# Side-chain replacements in a nanobody against an Enterococcus nucleotidyltransferase family protein

The target is a nucleotidyltransferase family protein from Enterococcus, possibly a single domain of it. The site comprises a helix near the amino terminus, a second helical stretch further along the chain, and the loops beside them.

Target sequence: MIYSIEEIQSVIKPVCEAYRIREVYLFGSYARGEADEQSDLDFVVDTVDSKIVSLLDKMAFKNQLENLLDKEIDVILKSSLDNPSNRKRNPFFLKNIQEDMKVIYGAERQVFVN

Starting nanobody: QVQLVETGGGLVQPGGSLRLSCTASGFFFHVFPMNWVRQAPGKGLEWLSGIKPRSGTPYYADSVKGRFTISRDNAKNTLYLQMNSLQPDDTAVYFCAKVDIYIPTGGGQRIVYGYWGQGTQVTVSS

Numbering is sequential along each chain and follows no antibody scheme, and residues belong to the binder unless assigned to the target. All structures and binding effects here come from computation, not experiment. Each candidate is made from the template, the best design so far, and compared with it.

## Phenylalanine in place of both Asp100 and Ile101

The first candidate puts phenylalanine at two adjacent CDR3 positions, where Asp100 and Ile101 both rest on target Pro14. The prediction is a probable impairment of binding. No reliable pose emerges, so neither replacement can be singled out, although two neighbouring rings may be too bulky for this helix surface.

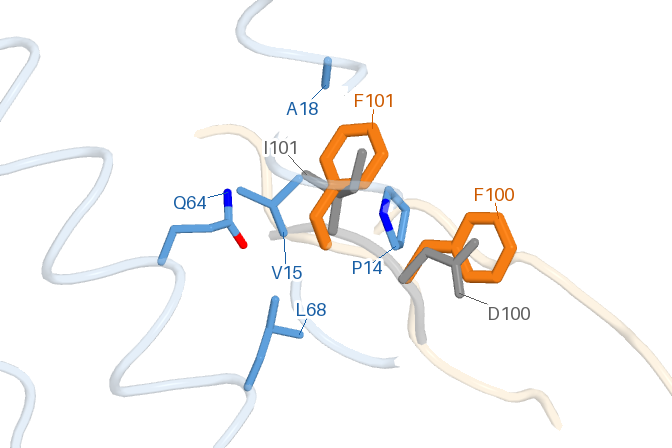
Phenylalanine at 100 and 101 near target Pro14, Val15 and Ala18, with old side chains gray, new ones orange and target residues blue. Dashes in these pictures mark polar contacts in a single prediction; only those that persist from model to model count as bonds in the text.

## Tryptophan in place of Ile101

Here Ile101 alone, lying against target Pro14, becomes tryptophan. Under this replacement, predicted affinity moves downward. The indole meets target Ala18 instead, and Tyr102 gains packing against target Gln64. The large ring seems to settle a helical turn away, in a position less useful than isoleucine's.

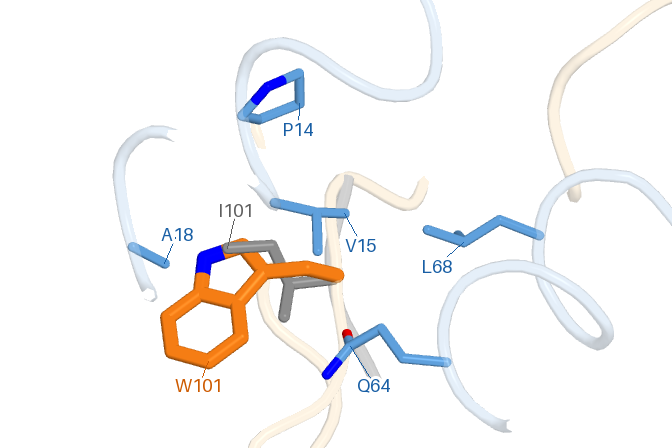
Tryptophan in place of Ile101, near target Pro14, Ala18 and Gln64.

## Leucine in place of Tyr102

Leucine replaces Tyr102, which touches target Asn67 and Leu68 and makes a backbone hydrogen bond to target Gln64. This variant is predicted to bind worse. Leucine keeps both packing partners but loses the bond, suggesting that the side chain here helps position the main chain.

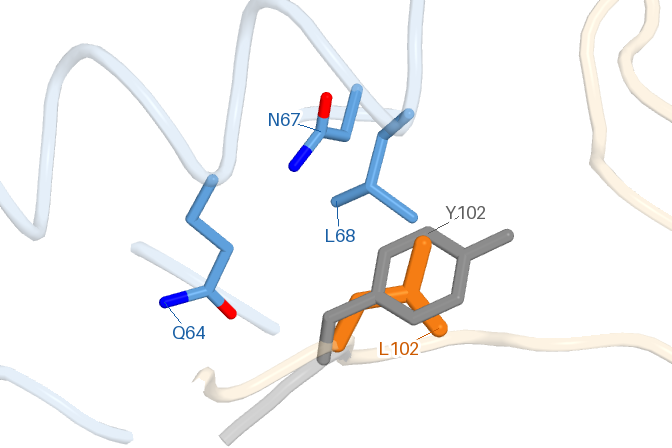
Leucine in place of Tyr102, beside target Gln64, Asn67 and Leu68.

## Histidine in place of Phe32 and isoleucine in place of Arg54

Phe32 in CDR1, which lies on target Ser10 and Val11, becomes histidine. Isoleucine replaces Arg54 in CDR2, which touches target Met1 and Asp70, hydrogen-bonds with the latter and sits near target Lys71. The modelled hold on the target is tighter, and both replacements enter the template.

His32 keeps the packing and adds a hydrogen bond to target Ser10. Ile54 gives up arginine's bond to the backbone of target Asp70, keeps its own backbone bond, and extends its packing to target Tyr3 and Lys71. The new polar bond, the broader packing and relief of repulsion from that lysine may all contribute, but their shares cannot be separated.

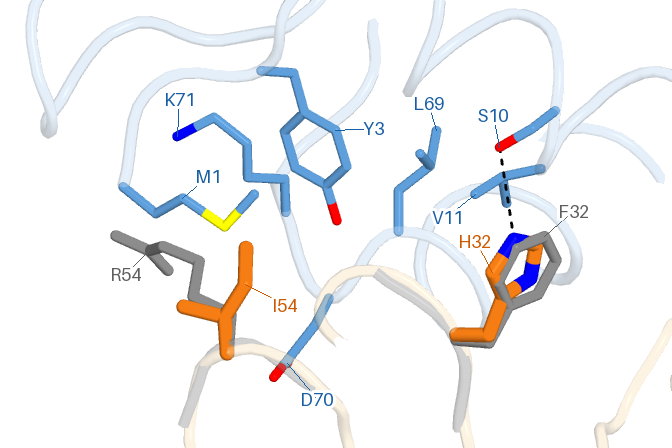
Histidine at 32 and isoleucine at 54, with target Met1, Tyr3, Ser10, Val11, Asp70 and Lys71.

## Asparagine in place of His30 and histidine in place of Lys52

His30, which touches target Met1 and hydrogen-bonds to target Glu7, becomes asparagine, while Lys52, resting on target Asp70, becomes histidine. The candidate is predicted to be far looser than the template.

Asn30 keeps only the hydrogen bond, and His52 bonds to the backbone of target Asn67. Val31 also loses target Met1, while Pro53's packing and Ile54's backbone bond to target Asp70 disappear. Such scattered losses suggest that both loops shift.

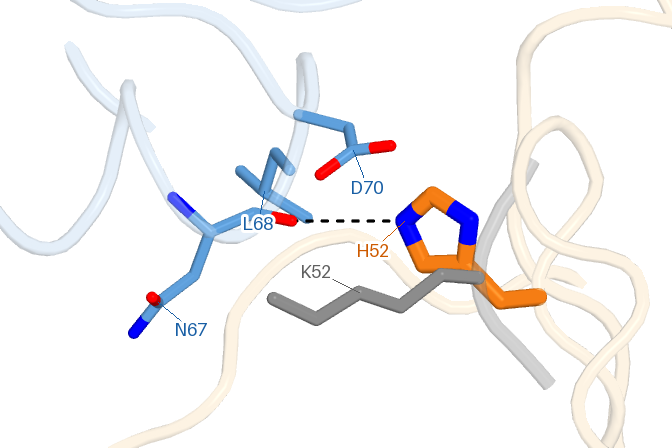
Histidine in place of Lys52, near target Asn67, Leu68 and Asp70.

## Valine in place of Pro33

Pro33 in CDR1 sits against target Leu68. Valine in its place makes predicted binding much stronger and is carried forward.

Val33 touches the same leucine, and the contact changes appear in CDR3. Ile101 leaves target Pro14 and gains target Tyr19 and Gln64, while Tyr102 trades packing on target Asn67 for target Gln64. Exchanging proline's constrained ring for a small branched group plausibly lets the neighbouring loop settle better between the helices.

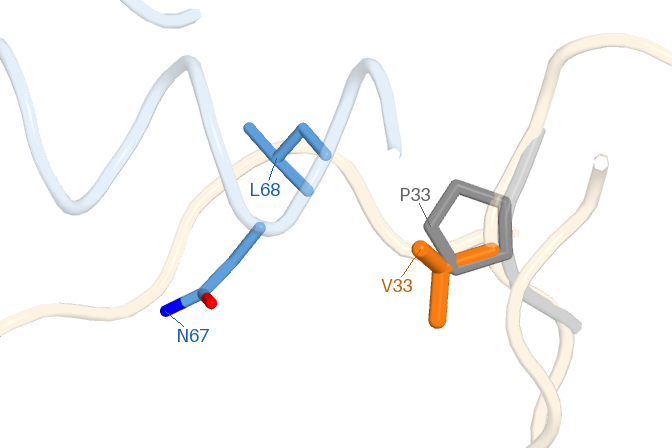
Valine in place of Pro33, beside target Asn67 and Leu68.

## Alanine in place of Pro58

Alanine replaces Pro58, a CDR2 residue with no lasting target contact. The prediction is a probable wash, and the template keeps proline. Alanine makes no steady contact either, which presumably explains the indifference.

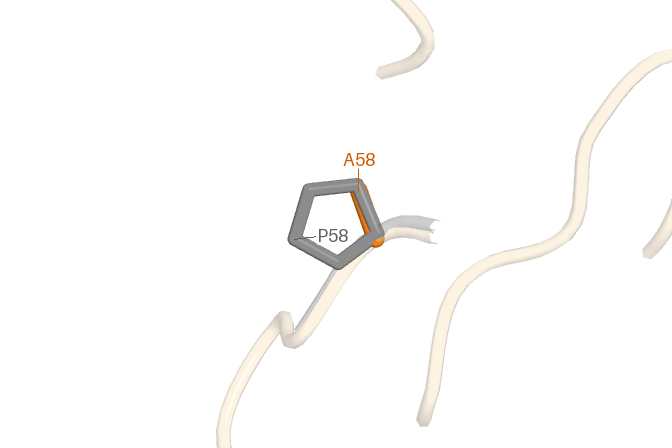
Alanine in place of Pro58, with no target residue near enough to draw.

## Lysine in place of Val31 and histidine in place of Tyr102

Lysine replaces Val31, which nestles among target Met1, Tyr3, Glu7 and Val11, and histidine replaces Tyr102, which engages target Gln64 and Leu68. Under this pair, computed affinity moves sharply downward. The complex cannot be modelled with confidence. A long, charged chain probably suits valine's largely nonpolar niche poorly, though histidine may also contribute.

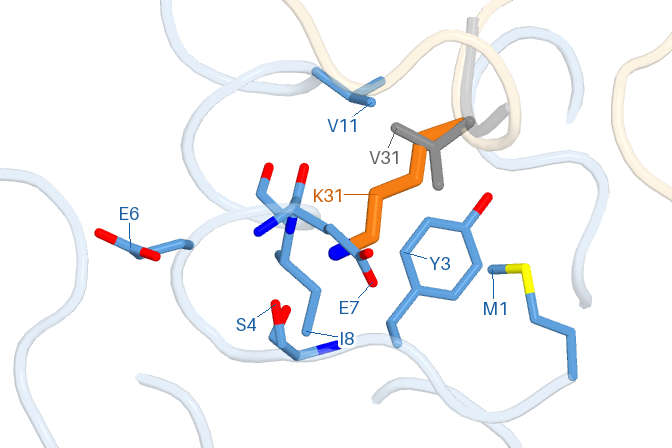
Lysine in place of Val31, laid onto the template's pose near target Met1, Tyr3, Glu7 and Val11.

## Phenylalanine in place of His32 and glycine in place of Pro53

His32, bonded to target Ser10, reverts to phenylalanine, and Pro53, against target Asp70, becomes glycine. This variant is expected to bind far worse.

Phe32 packs without the hydrogen bond, and Gly53 makes no steady contact. Lys52 gains a salt bridge to target Asp70, but Ile54 loses its packing and backbone bond there, and Val31 loses target Met1. Glycine may slacken CDR2, compounding the missing bond at 32, and the salt bridge apparently cannot compensate.

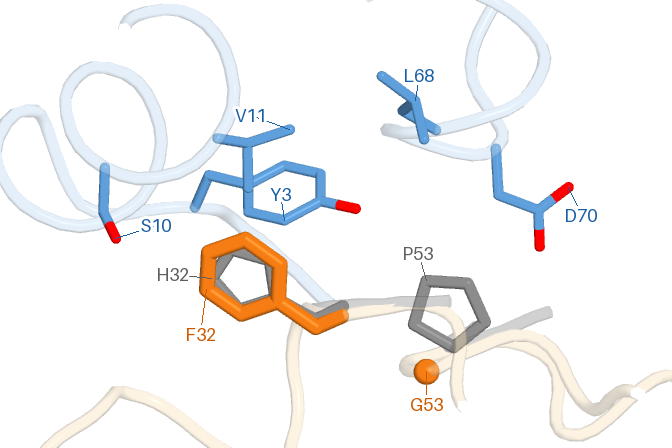
Phenylalanine at 32 and glycine at 53, with target Ser10, Val11 and Asp70.

## Tyrosine in place of Val31 and methionine in place of Val99

Val31, in its niche by the target's amino terminus, becomes tyrosine, and Val99, which only grazes target Leu68, becomes methionine. The predicted hold is far looser. No dependable pose is found. Crowding at 31 is a reasonable guess, but the methionine's part is unknown.

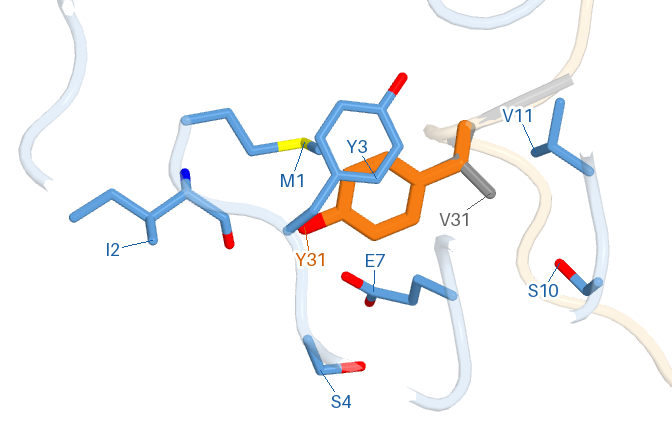
Tyrosine in place of Val31, laid onto the template's pose near target Met1, Tyr3, Glu7 and Val11.

## Tyrosine in place of Val33 and lysine in place of Ile101

Tyrosine replaces Val33, which touches target Leu68, and lysine replaces Ile101, which touches target Val15, Tyr19 and Gln64. The candidate is computed to be much looser than the template. Its placement is uncertain, but added bulk at 33 or a charge against the mostly hydrophobic patch around 101 could each be responsible.

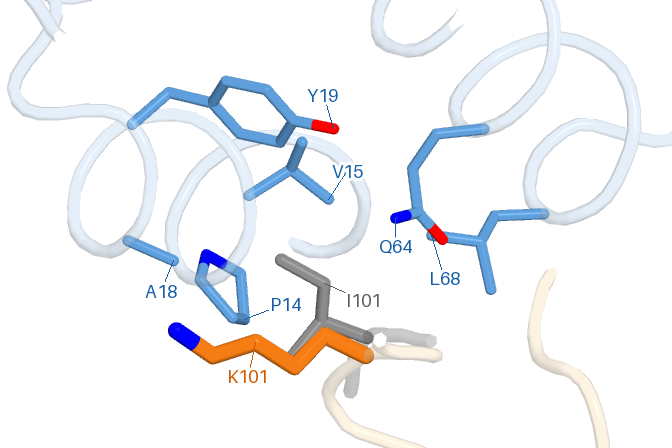
Lysine in place of Ile101, laid onto the template's pose near target Val15, Tyr19 and Gln64.

## Tyrosine in place of His32

His32 lies on target Ser10 and Val11 and hydrogen-bonds to the serine. Tyrosine in its place makes predicted binding weaker. It retains these interactions and even adds a bond to the serine's backbone, so the contacts do not explain the result.

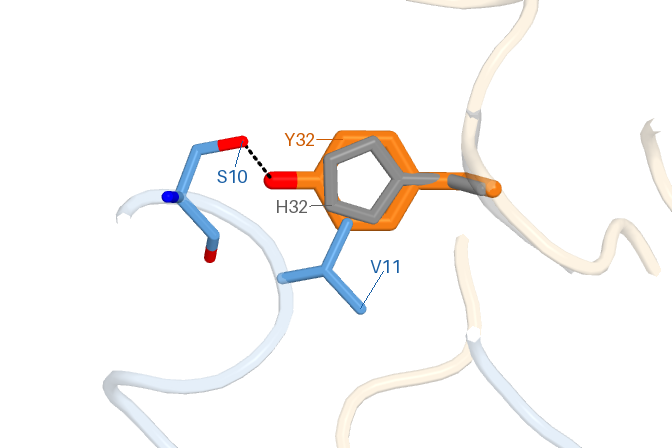
Tyrosine in place of His32, beside target Ser10 and Val11.

## Asparagine in place of Ser55

Asparagine replaces Ser55, which hydrogen-bonds to target Asp70 through both backbone and side chain. The computed outcome is a probable impairment. Only the backbone bond survives, suggesting that the short hydroxyl reaches the aspartate in a geometry the longer amide cannot match.

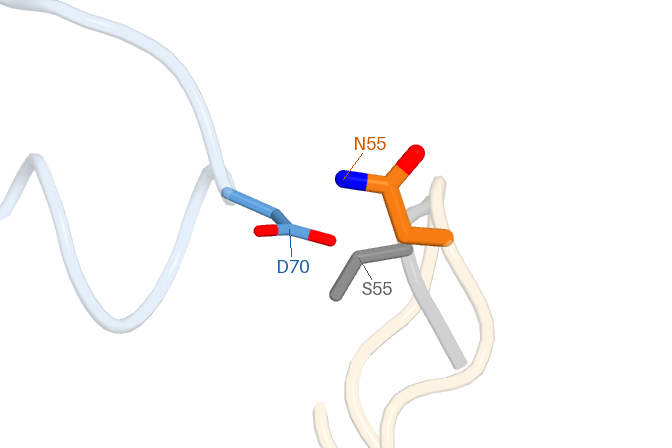
Asparagine in place of Ser55, beside target Asp70.

## Histidine in place of Val31

Histidine alone replaces Val31, amid target Met1, Tyr3, Glu7 and Val11. Under this replacement, expected affinity falls steeply. No trustworthy pose results, and the likeliest reading is that the ring does not fit the space valine fills.

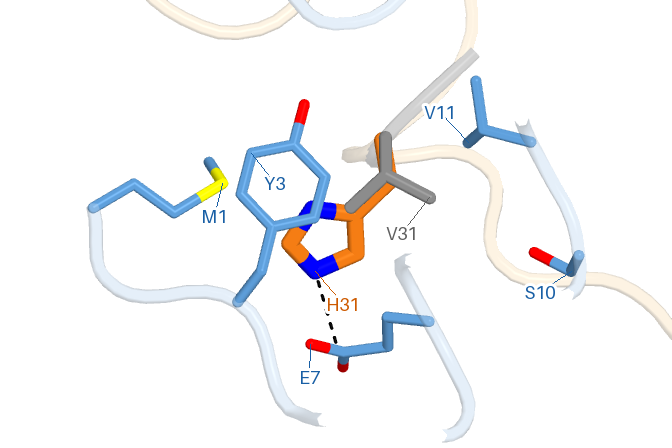
Histidine in place of Val31, among target Met1, Tyr3, Glu7 and Val11.

## Leucine in place of Val31

Leucine, one carbon larger and also nonpolar, replaces Val31 among the same four target residues. This variant is predicted to bind far worse. Again the binder cannot be placed reliably. Hydrophobicity alone thus seems insufficient, and valine's size or its branching near the backbone probably matters.

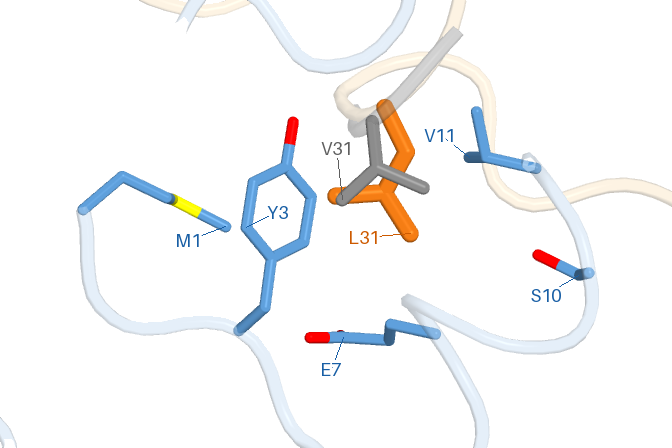
Leucine in place of Val31, among target Met1, Tyr3, Glu7 and Val11.

## Glutamine in place of Tyr102

Glutamine replaces Tyr102, which rests on target Gln64 and Leu68 and makes a backbone bond to the former. The modelled hold is neither appreciably tighter nor looser, and tyrosine stays.

Gln102 loses the packing but keeps the bond, while Ile101 returns to target Pro14 from target Tyr19 and Gln64. Since leucine kept the packing, lost the bond and fared worse, albeit on an earlier template, the bond may matter more than the ring.

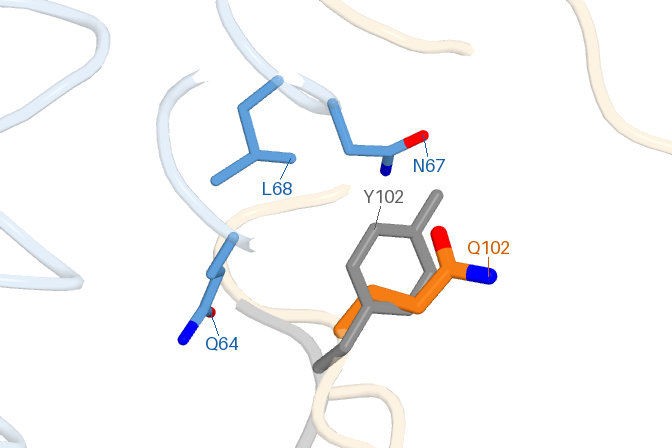
Glutamine in place of Tyr102, beside target Gln64, Asn67 and Leu68.

## Serine in place of Asp100

Serine replaces Asp100, which leans on target Pro14. The candidate is predicted to be looser than the template. Serine touches the same proline, so the contacts leave the difference unexplained.

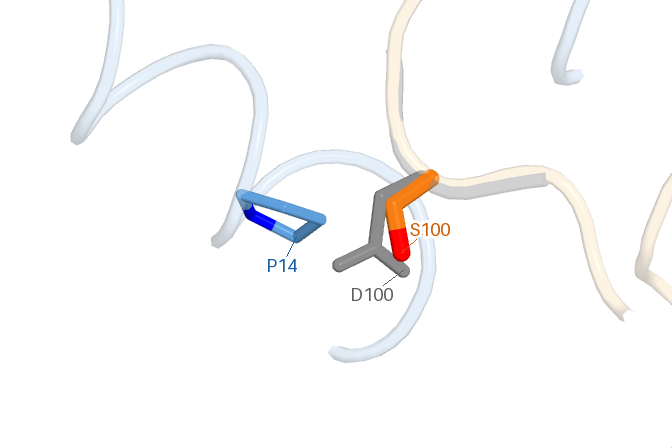
Serine in place of Asp100, beside target Pro14.

## Tyrosine in place of Phe28 and glutamate in place of Lys52

Tyrosine replaces Phe28, which lies across target Glu6, Glu7 and Ser10, and glutamate replaces Lys52, next to target Asp70. Together they make predicted binding much weaker. No credible pose is obtained. Repulsion between the new glutamate and the target's aspartate is plausible, but an effect of the added hydroxyl cannot be excluded.

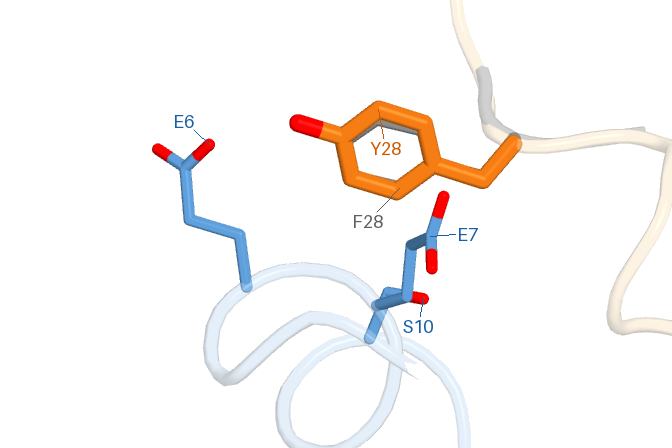
Tyrosine in place of Phe28, laid onto the template's pose near target Glu6, Glu7 and Ser10.

## The resulting design and the target's preferences

The best design carries histidine in place of Phe32, valine in place of Pro33 and isoleucine in place of Arg54. It is predicted to bind far better than the starting nanobody, with a confidently modelled interface.

Final nanobody: QVQLVETGGGLVQPGGSLRLSCTASGFFFHVHVMNWVRQAPGKGLEWLSGIKPISGTPYYADSVKGRFTISRDNAKNTLYLQMNSLQPDDTAVYFCAKVDIYIPTGGGQRIVYGYWGQGTQVTVSS

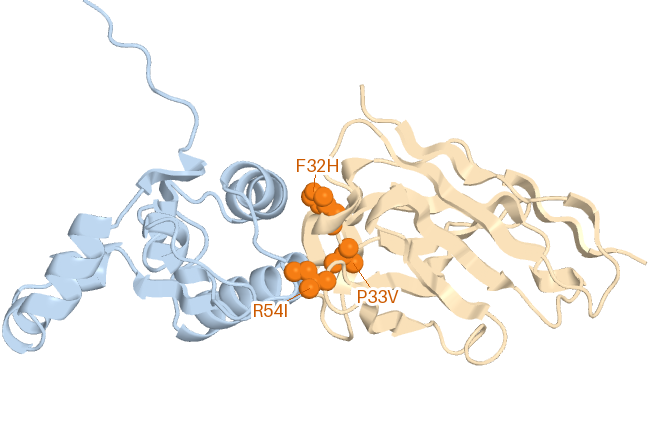
The final complex, with the target pale blue, the binder pale orange, and His32, Val33 and Ile54 as orange spheres.

In CDR1, the predictions favor close fit. Phe28 and His30 lie along the start of the target's first helix, though neither is varied alone. Position 31 calls for compact valine, as every candidate with something larger there fares far worse. At 32, histidine bonded to target Ser10 is preferred to tyrosine. Valine at 33, against target Leu68, gives the only gain traceable to a single replacement.

In CDR2, the favored arrangement surrounds target Asp70 with Lys52, Pro53, a nonpolar Ile54 and the small hydroxyl of Ser55. The paired replacements suggest, more tentatively, avoiding glycine at 53, negative charge beside that aspartate and positive charge beside target Lys71.

In CDR3, the predictions favor aspartate at 100, a medium-sized aliphatic group at 101 against target Val15, Tyr19 and Gln64, and a residue at 102, tyrosine or glutamine, that preserves the backbone bond to target Gln64. Across the interface they argue against added bulk at snug positions, and against new polar contacts gained at the expense of existing ones.